# Side-chain replacements in a nanobody against Bacillus thioredoxin

Target, thioredoxin from Bacillus: MPVYRVTDMNFNESVFRGTTPVLVEFTAGWCKPCKELASIIEKISDDKKEEAEFYIADVDECYAIAAKYRITALPTVIVFKDGQQISKHEGLATREKLLELLGV

Starting nanobody, numbered sequentially along the chain: DVQLVESGGGLVQAGGSLGLSCAASGTLFSNYRSGWYRQAPGKQREMVATSSKNGDITYADSAKGRFTISRDNAKNTVYLQMNSLKPEDTAVYYCNYMRPKLSLLFLIYWGQGTQVTVSS

A model of the two together, with the target as the first chain:
Amino acid sequence: MPVYRVTDMNFNESVFRGTTPVLVEFTAGWCKPCKELASIIEKISDDKKEEAEFYIADVDECYAIAAKYRITALPTVIVFKDGQQISKHEGLATREKLLELLGV
Amino acid sequence: DVQLVESGGGLVQAGGSLGLSCAASGTLFSNYRSGWYRQAPGKQREMVATSSKNGDITYADSAKGRFTISRDNAKNTVYLQMNSLKPEDTAVYYCNYMRPKLSLLFLIYWGQGTQVTVSS
């Protein structure tokens, strides 16, 4: 299952649609550690597609959303569940840490 | 730690000009990427112009030909010269700076914003 890209226009409809946890990686195309984290997230998305949803938000395209969630570092991962932010992590993370943040 | 201070905003008549500046206070550091963004009442924040330390510059279509971003790396300051201003340019203008912290992540600093109001 691919990791889909959200924008300021569709973020709320994408992230708050269902009842499973949603992981969003805040990233940028020029951010090398973001790409490292994205590859780990992509592997998790293959394994956990029935248990969570996965998105990327490019801060060069998601200015309003990045401001709303006070993104001050890249990469940053935020997990949402039932319309609420439940966890936030800045920087690189292991698969195990990401699964812990998701609660799966 | 580091604070960004925007200045140069204000009230100007349509057709006029304003120059914005954004200076980082605190310890001097490498400026990797910086930009100007704006948010008009009732609208989402949008990019106006970005600049990297390598000289790569990008403008939004609404800014091309009228606005010029520039930077003084020695002073860690980014500028936005705005010419031929229109009422639709009325917004709060924000700057940001992004710099690497080792090879682990990038830090993003946002300014508090400066109001630009263009009267007809």
């Amino acid at each position: 299952m691919p990791v889909y890209r959200v924008t300021d226009m569709n973020f709320n409809e994408s992230v708050f649609r269902g009842t499973t946890p949603v992981l969003v990686e805040f990233t940028a195309g020029w951010c090398k550690p973001c790409k490292e984290l994205a590859s780990i997230i992509e592997k998790i998305s293959d394994d956990k597609k029935e248990e969570a949803e996965f998105y990327i938000a490019d801060v060069d395209e998601c200015y309003a959303i990045a401001a709303k969630y006070r993104i001050t570092a890249l990469p940053t991962v935020i997990v949402f569940k039932d319309g609420q932010q439940i966890s936030k992590h800045e920087g690189l993370a292991t698969r195990e840490k990401l699964l812990e943040l998701l609660g799966v | 730690d580091v604070q960004l201070v925007e200045s140069g905003g204000g009230l100007v008549q349509a057709g006029g000009s304003l120059g914005l500046s954004c200076a980082a206070s605190g310890t001097l550091f490498s400026n990797y990427r910086s930009g100007w963004y704006r948010q008009a009442p009732g609208k989402q924040r949008e990019m106006v112009a970005t600049s990297s330390k390598n000289g790569d510059i990008t403008y939004a279509d609404s800014a091309k030909g009228r606005f010029t971003i520039s930077r003084d790396n020695a002073k860690n300051t980014v500028y936005l010269q705005m010419n031929s201003l229109k009422p639709e340019d009325t917004a709060v203008y924000y700057c940001n700076y992004m710099r690497p912290k080792l090879s682990l992540l990038f830090l993003i600093y946002w300014g508090q914003g400066t109001q630009v109001t263009v009267s007809s």

All structures and binding outcomes here are model predictions, not experimental measurements.

## Y32->S and I108->V

Should Y32->S in CDR1 and I108->V in CDR3 be made, predicted recognition of the target deteriorates. In the starting design, which serves as the reference, Y32 grazes target W30, while I108 packs against target T72 and L74 and forms a backbone hydrogen bond with T72. Both side chains shrink, which may cost packing, but the variant has no reliable pose to confirm this.

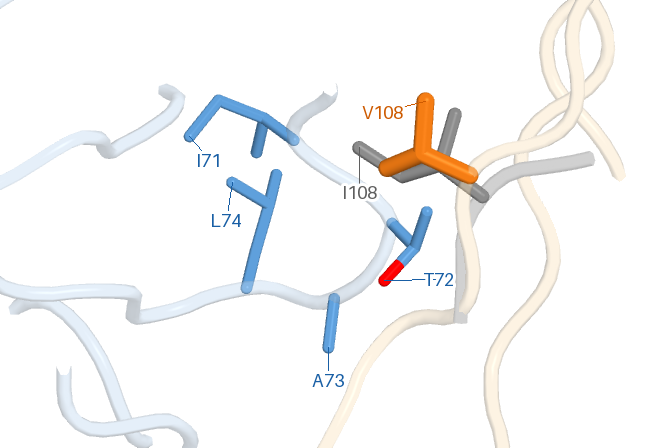
I108->V near target T72 and L74, with the old side chain gray, the new one orange and target residues blue. These views use one predicted model apiece and draw its polar contacts as dashes; only those that persist from model to model count as bonds in the text.

## L104->P and L105->I

According to the model, L104->P with L105->I in CDR3 decreases binding. Reference L104 lies lightly against target P33, P75, G91 and L92, and L105 rests on G91. The variant cannot be placed with confidence. Proline restricts the backbone and removes its NH, which may disturb the loop.

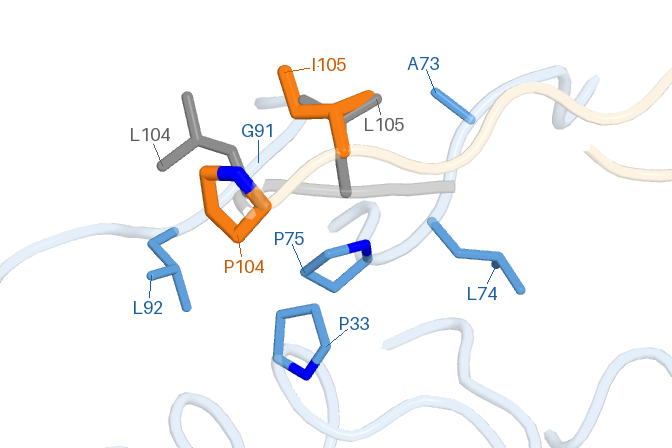
L104->P and L105->I near target P33, G91 and L92.

## S103->T and I108->L

The S103->T, I108->L variant, set against the reference, is a weaker predicted binder. S103 only brushes target P33, whereas I108 holds target T72 and L74. Both replacements are conservative, yet the pose becomes uncertain, and the contacts do not reveal why.

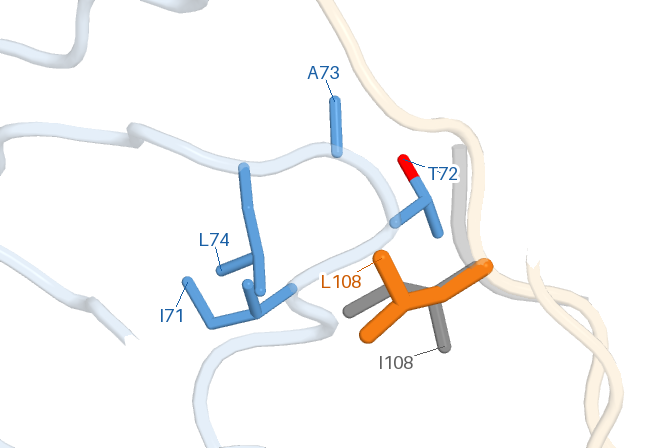
I108->L near target T72 and L74.

## L105->P and I108->A

The binder is changed by L105->P and I108->A, and predicted binding is impaired. No dependable pose remains. Proline may distort the loop beside target G91, and alanine offers little of the nonpolar surface that I108 presents to target T72 and L74.

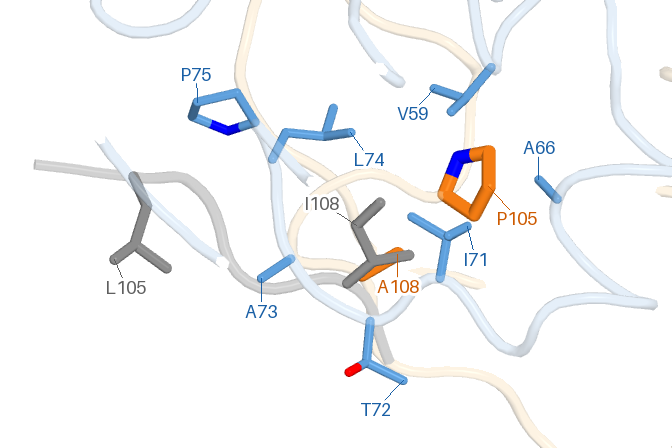
L105->P and I108->A, laid onto the reference pose, near target T72, A73 and L74.

## L107->M

With L107->M in CDR3, the binder is expected to bind less tightly. L107 has only marginal contact with target T72 and A73, yet this replacement alone leaves the pose unresolved. Leucine may help shape the loop in a way that flexible methionine does not.

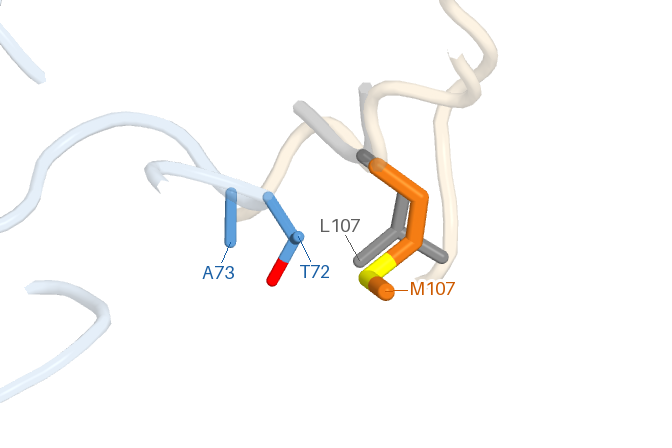
L107->M near target T72 and A73.

## M98->I

Should M98->I be made in CDR3, predicted recognition continues essentially unaltered. Isoleucine packs on target W30 as methionine does. Binder R33 loses its salt bridge to target D60, and binder L105 its contact with target G91, suggesting that neither is decisive. The starting design remains the reference.

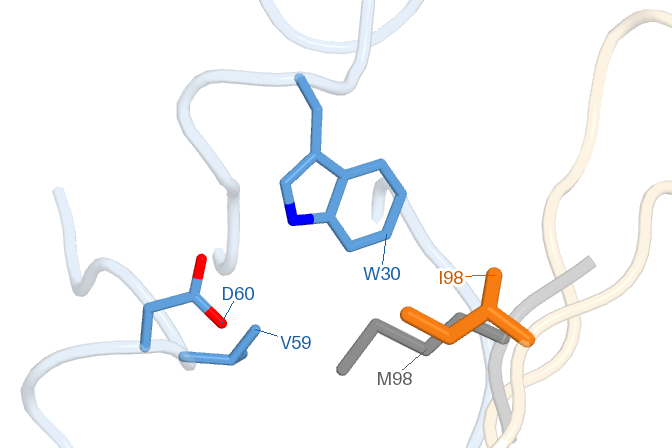
M98->I near target W30 and D60.

## M98->V and F106->L

According to the model, M98->V with F106->L greatly increases binding, and this variant becomes the reference. V98 still meets target W30. L106 preserves the phenylalanine's packing on target W30, C31 and P33 and its backbone hydrogen bond with L74.

Binder Y32 gains a hydrogen bond to the target W30 backbone, L105 shifts from target G91 to A73 and E90, and framework Q44 leaves target A64. The smaller side chains may let the binder settle more closely around W30, although their contributions cannot be separated.

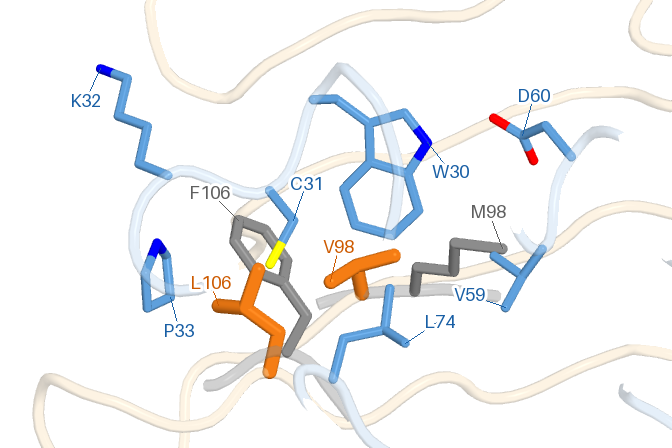
M98->V and F106->L near target W30, C31, P33 and L74.

## L104->F and L105->I

The L104->F, L105->I variant is a roughly equivalent binder in the prediction and is not retained. F104 packs on target L92 as leucine does, while I105 trades target A73 and E90 for G91. Binder L107 picks up A73 and I108 loses target T72, so the nonpolar contacts appear simply to be redistributed.

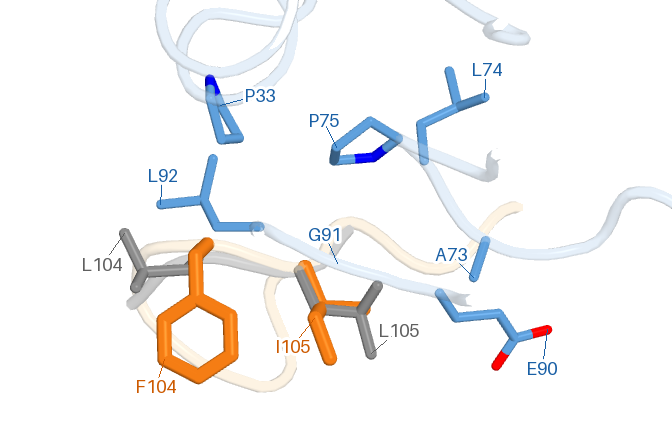
L104->F and L105->I near target E90, G91 and L92.

## L106->W and L107->I

The binder is changed by L106->W and L107->I, and a large impairment of binding is predicted, with no reliable pose. Tryptophan may be too bulky for the space L106 fills against target W30, C31 and P33. The loss of L107, beside target T72 and A73, may also contribute.

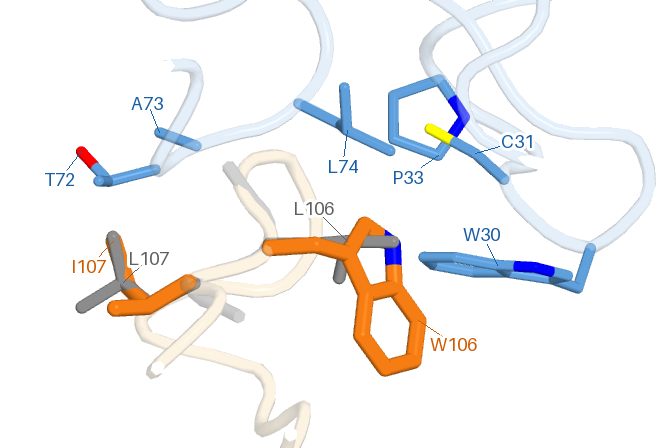
L106->W and L107->I near target W30, P33, T72 and A73.

## L105->Y and L106->E

With L105->Y and L106->E, the binder is expected to bind far less tightly, and its placement is uncertain. Tyrosine adds bulk where L105 meets target A73 and E90. Glutamate would bring a charge against the largely nonpolar target W30, C31 and P33, probably an unfavorable setting.

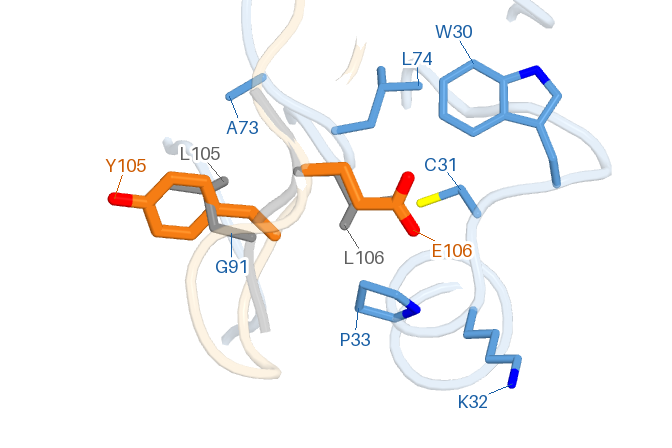
L105->Y and L106->E near target W30, C31, P33 and A73.

## L106->S

Should L106->S be made, predicted recognition deteriorates sharply, and no confident pose is found. This replacement isolates position 106. Serine could still make the backbone hydrogen bond to target L74, so the likely loss is leucine's hydrophobic packing on target W30, C31 and P33.

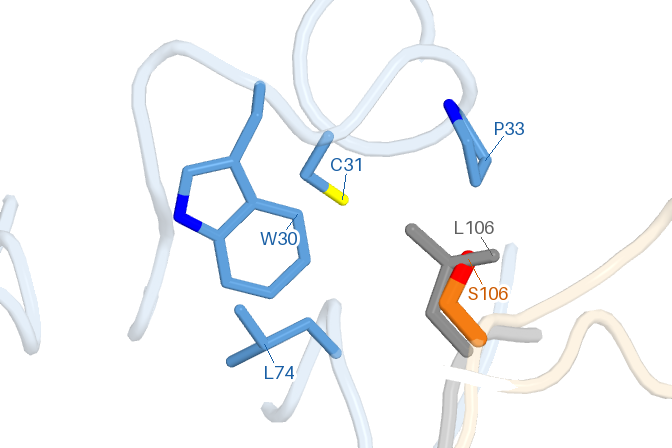
L106->S near target W30, C31, P33 and L74.

## Y32->D, R33->Y and I108->L

According to the model, Y32->D, R33->Y and I108->L together greatly decrease binding and leave the pose undefined. In the reference, binder Y32 hydrogen-bonds to the backbone of target W30 and K32, R33 packs on W30, and I108 contacts target W30, T72 and L74. All three adjoin the tryptophan, so disruption there is plausible, but no single replacement can be blamed.

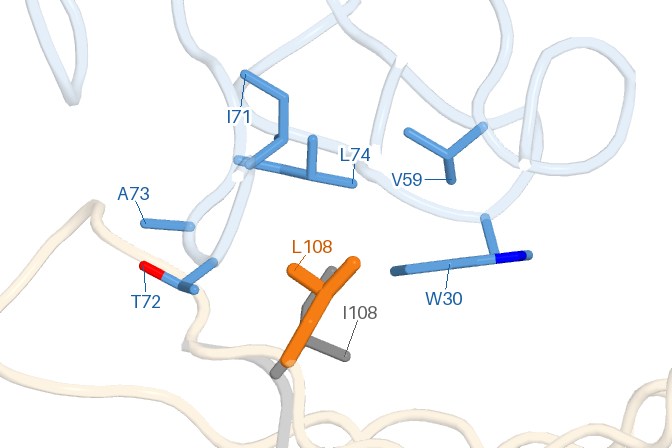
I108->L near target W30, T72 and L74.

## L105->M

The L105->M variant is a stronger predicted binder and becomes the reference. Methionine packs on target E90 and G91, where leucine meets A73 and E90. Binder L104 gains a backbone hydrogen bond with target L92, and L107 reaches A73, although I108 loses its packing on target T72. The unbranched side chain may let the loop lie close enough for this backbone pairing.

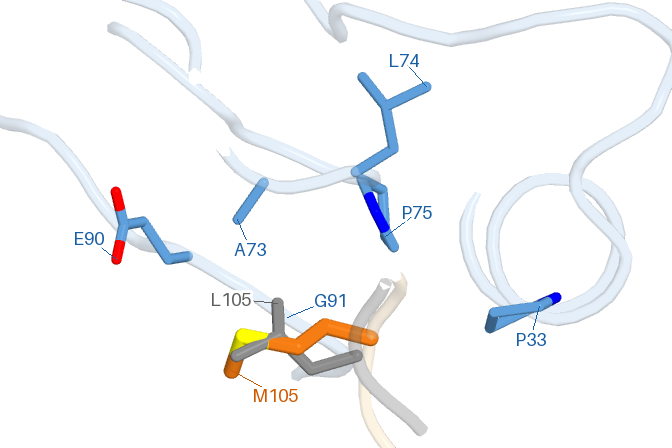
L105->M near target A73, E90 and G91.

## N31->I and L104->Y

The binder is changed by N31->I in CDR1 and L104->Y, with no net effect on predicted binding, so the reference stands. Neither residue at position 31 contacts the target consistently. Y104 keeps both the packing and the backbone hydrogen bond with target L92, and M105 adds target A73. Position 104 appears to tolerate an aromatic ring.

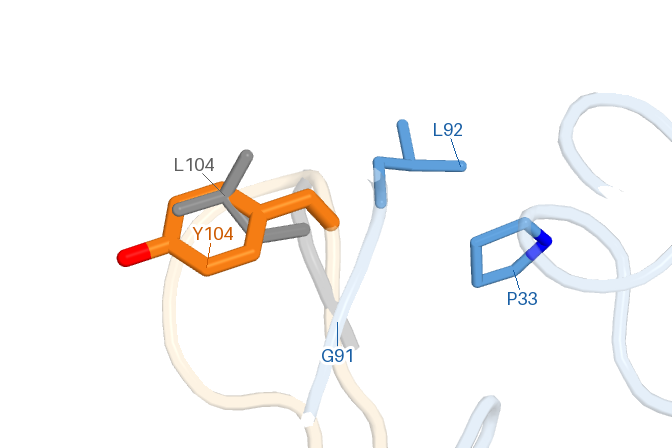
L104->Y near target P33, G91 and L92.

## S103->P, L104->Y and L106->F

With S103->P, L104->Y and L106->F, the binder is expected to bind about as tightly, and the variant is not retained. P103, like serine, skims target P33 and L92, while Y104 and F106 keep their predecessors' contacts. Binder Q44, M47 and L102 gain packing on target A64, Y63 and P33, respectively. Binder Y32 loses its hydrogen bond to W30, L107 leaves A73, and W110 leaves Y63. These shifts may offset one another.

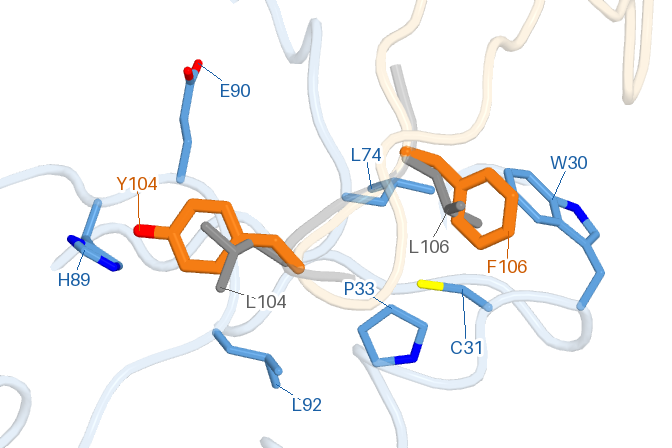
L104->Y and L106->F near target W30, P33 and L92.

## L102->S

Should L102->S be made in CDR3, predicted recognition deteriorates. Neither side chain contacts the target steadily, and binder M105 even gains target A73, so the contacts do not account for the result. Leucine may instead support the loop's conformation.

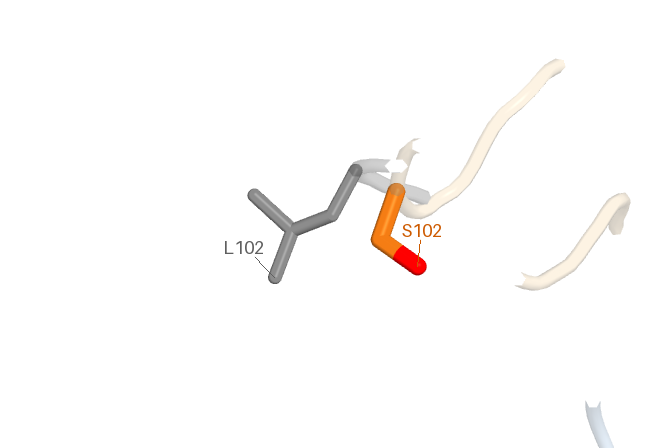
L102->S, with no target residue close enough to be drawn.

## Y32->L and R33->S

According to the model, Y32->L with R33->S greatly decreases binding, and no reliable pose emerges. Leucine lacks the hydroxyl with which Y32 can hydrogen-bond to the target W30 backbone, and serine is probably too short to cover that tryptophan as R33 does. The result suggests that this CDR1 pair helps secure W30.

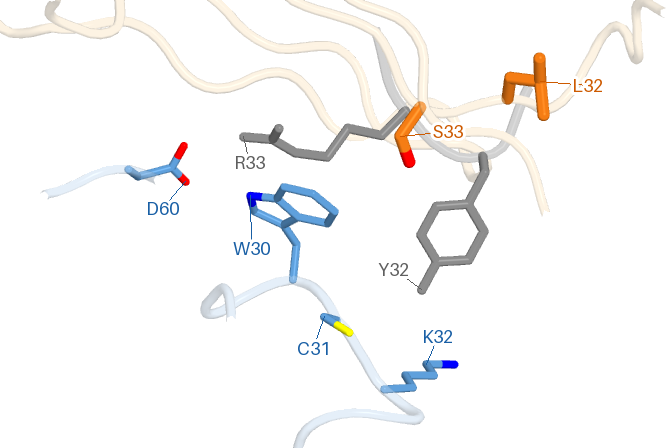
Y32->L and R33->S, laid onto the reference pose, near target W30, K32 and D60.

## S103->P, L104->Y and I108->L

The S103->P, L104->Y, I108->L variant is a stronger predicted binder and becomes the reference. P103 stays at the edge of target P33 and L92, and Y104 keeps the backbone hydrogen bond with L92 but not the packing. L108 preserves the isoleucine's contacts and adds packing on target T72. Framework Y37 gains a hydrogen bond to target D60, binder L102 reaches P33, and L107 leaves A73.

Proline may stiffen the loop while L108 fits T72 better. Earlier variants containing I108->L fare worse, however, so the gain is credited to the combination.

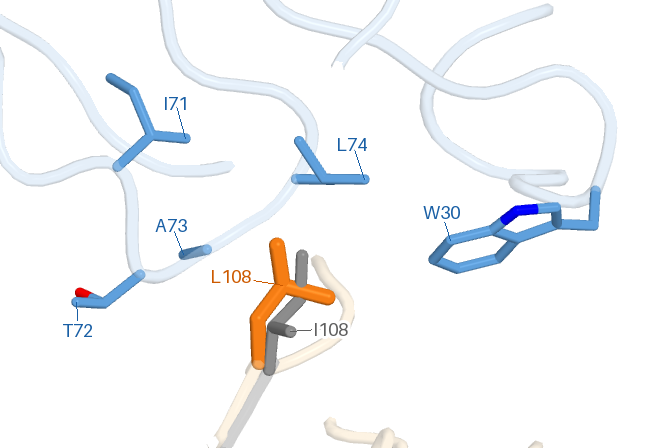
I108->L near target W30, T72 and L74.

## N54->Y

The binder is changed by N54->Y in CDR2, and predicted binding is impaired, so the reference stands. N54 has no consistent target contact, and tyrosine only grazes target K32. Binder Y37 and Y104 gain packing on target D60 and L92, while L102 loses P33. These changes offer no clear explanation.

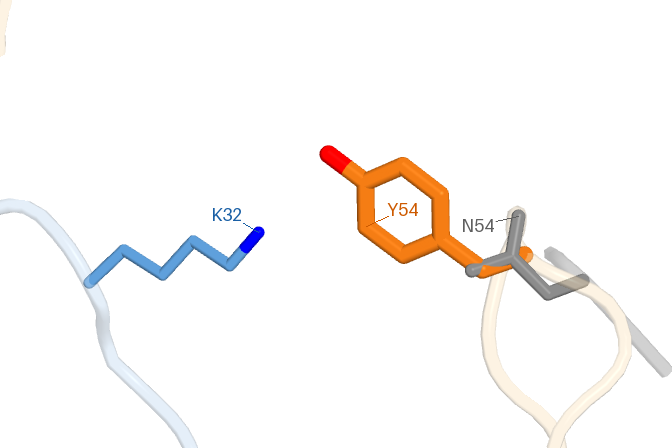
N54->Y near target K32.

## Resulting design and interface preferences

The best design carries M98->V, S103->P, L104->Y, L105->M, F106->L and I108->L. It has a confidently modelled interface and is predicted to bind far better than the starting nanobody.

Its sequence is: DVQLVESGGGLVQAGGSLGLSCAASGTLFSNYRSGWYRQAPGKQREMVATSSKNGDITYADSAKGRFTISRDNAKNTVYLQMNSLKPEDTAVYYCNYVRPKLPYMLLLYWGQGTQVTVSS

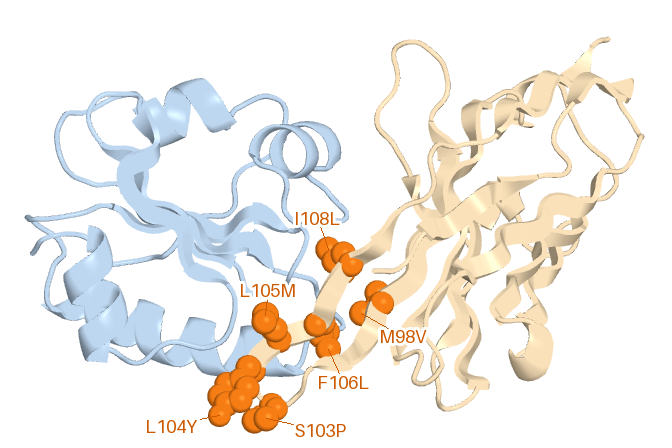
The whole final complex, with the target pale blue, the binder pale orange and side chains that differ from the start as orange spheres.

The predictions favor a binder that surrounds target W30 with compact hydrophobic side chains: valine at 98 and leucine at 106 and 108, supported by binder Y32 and R33. Position 106 also covers target C31 and P33 and accommodates phenylalanine. Backbone hydrogen bonds from binder 104, 106 and 108 fasten CDR3 to target L92, L74 and T72, respectively. Flexible methionine is preferred at 105, against target E90 and G91, while 104 accepts leucine or an aromatic residue. Framework Y37, R45 and W110 pack on target Y63, with Y37 also hydrogen-bonding to D60.

The predictions disfavor serine at 106, serine at 102, methionine at 107 and tyrosine at 54. Evidence from combined replacements also argues against glutamate or tryptophan at 106, proline at 104 or 105, a smaller side chain at 108, and replacing the binder's Y32 and R33 pair.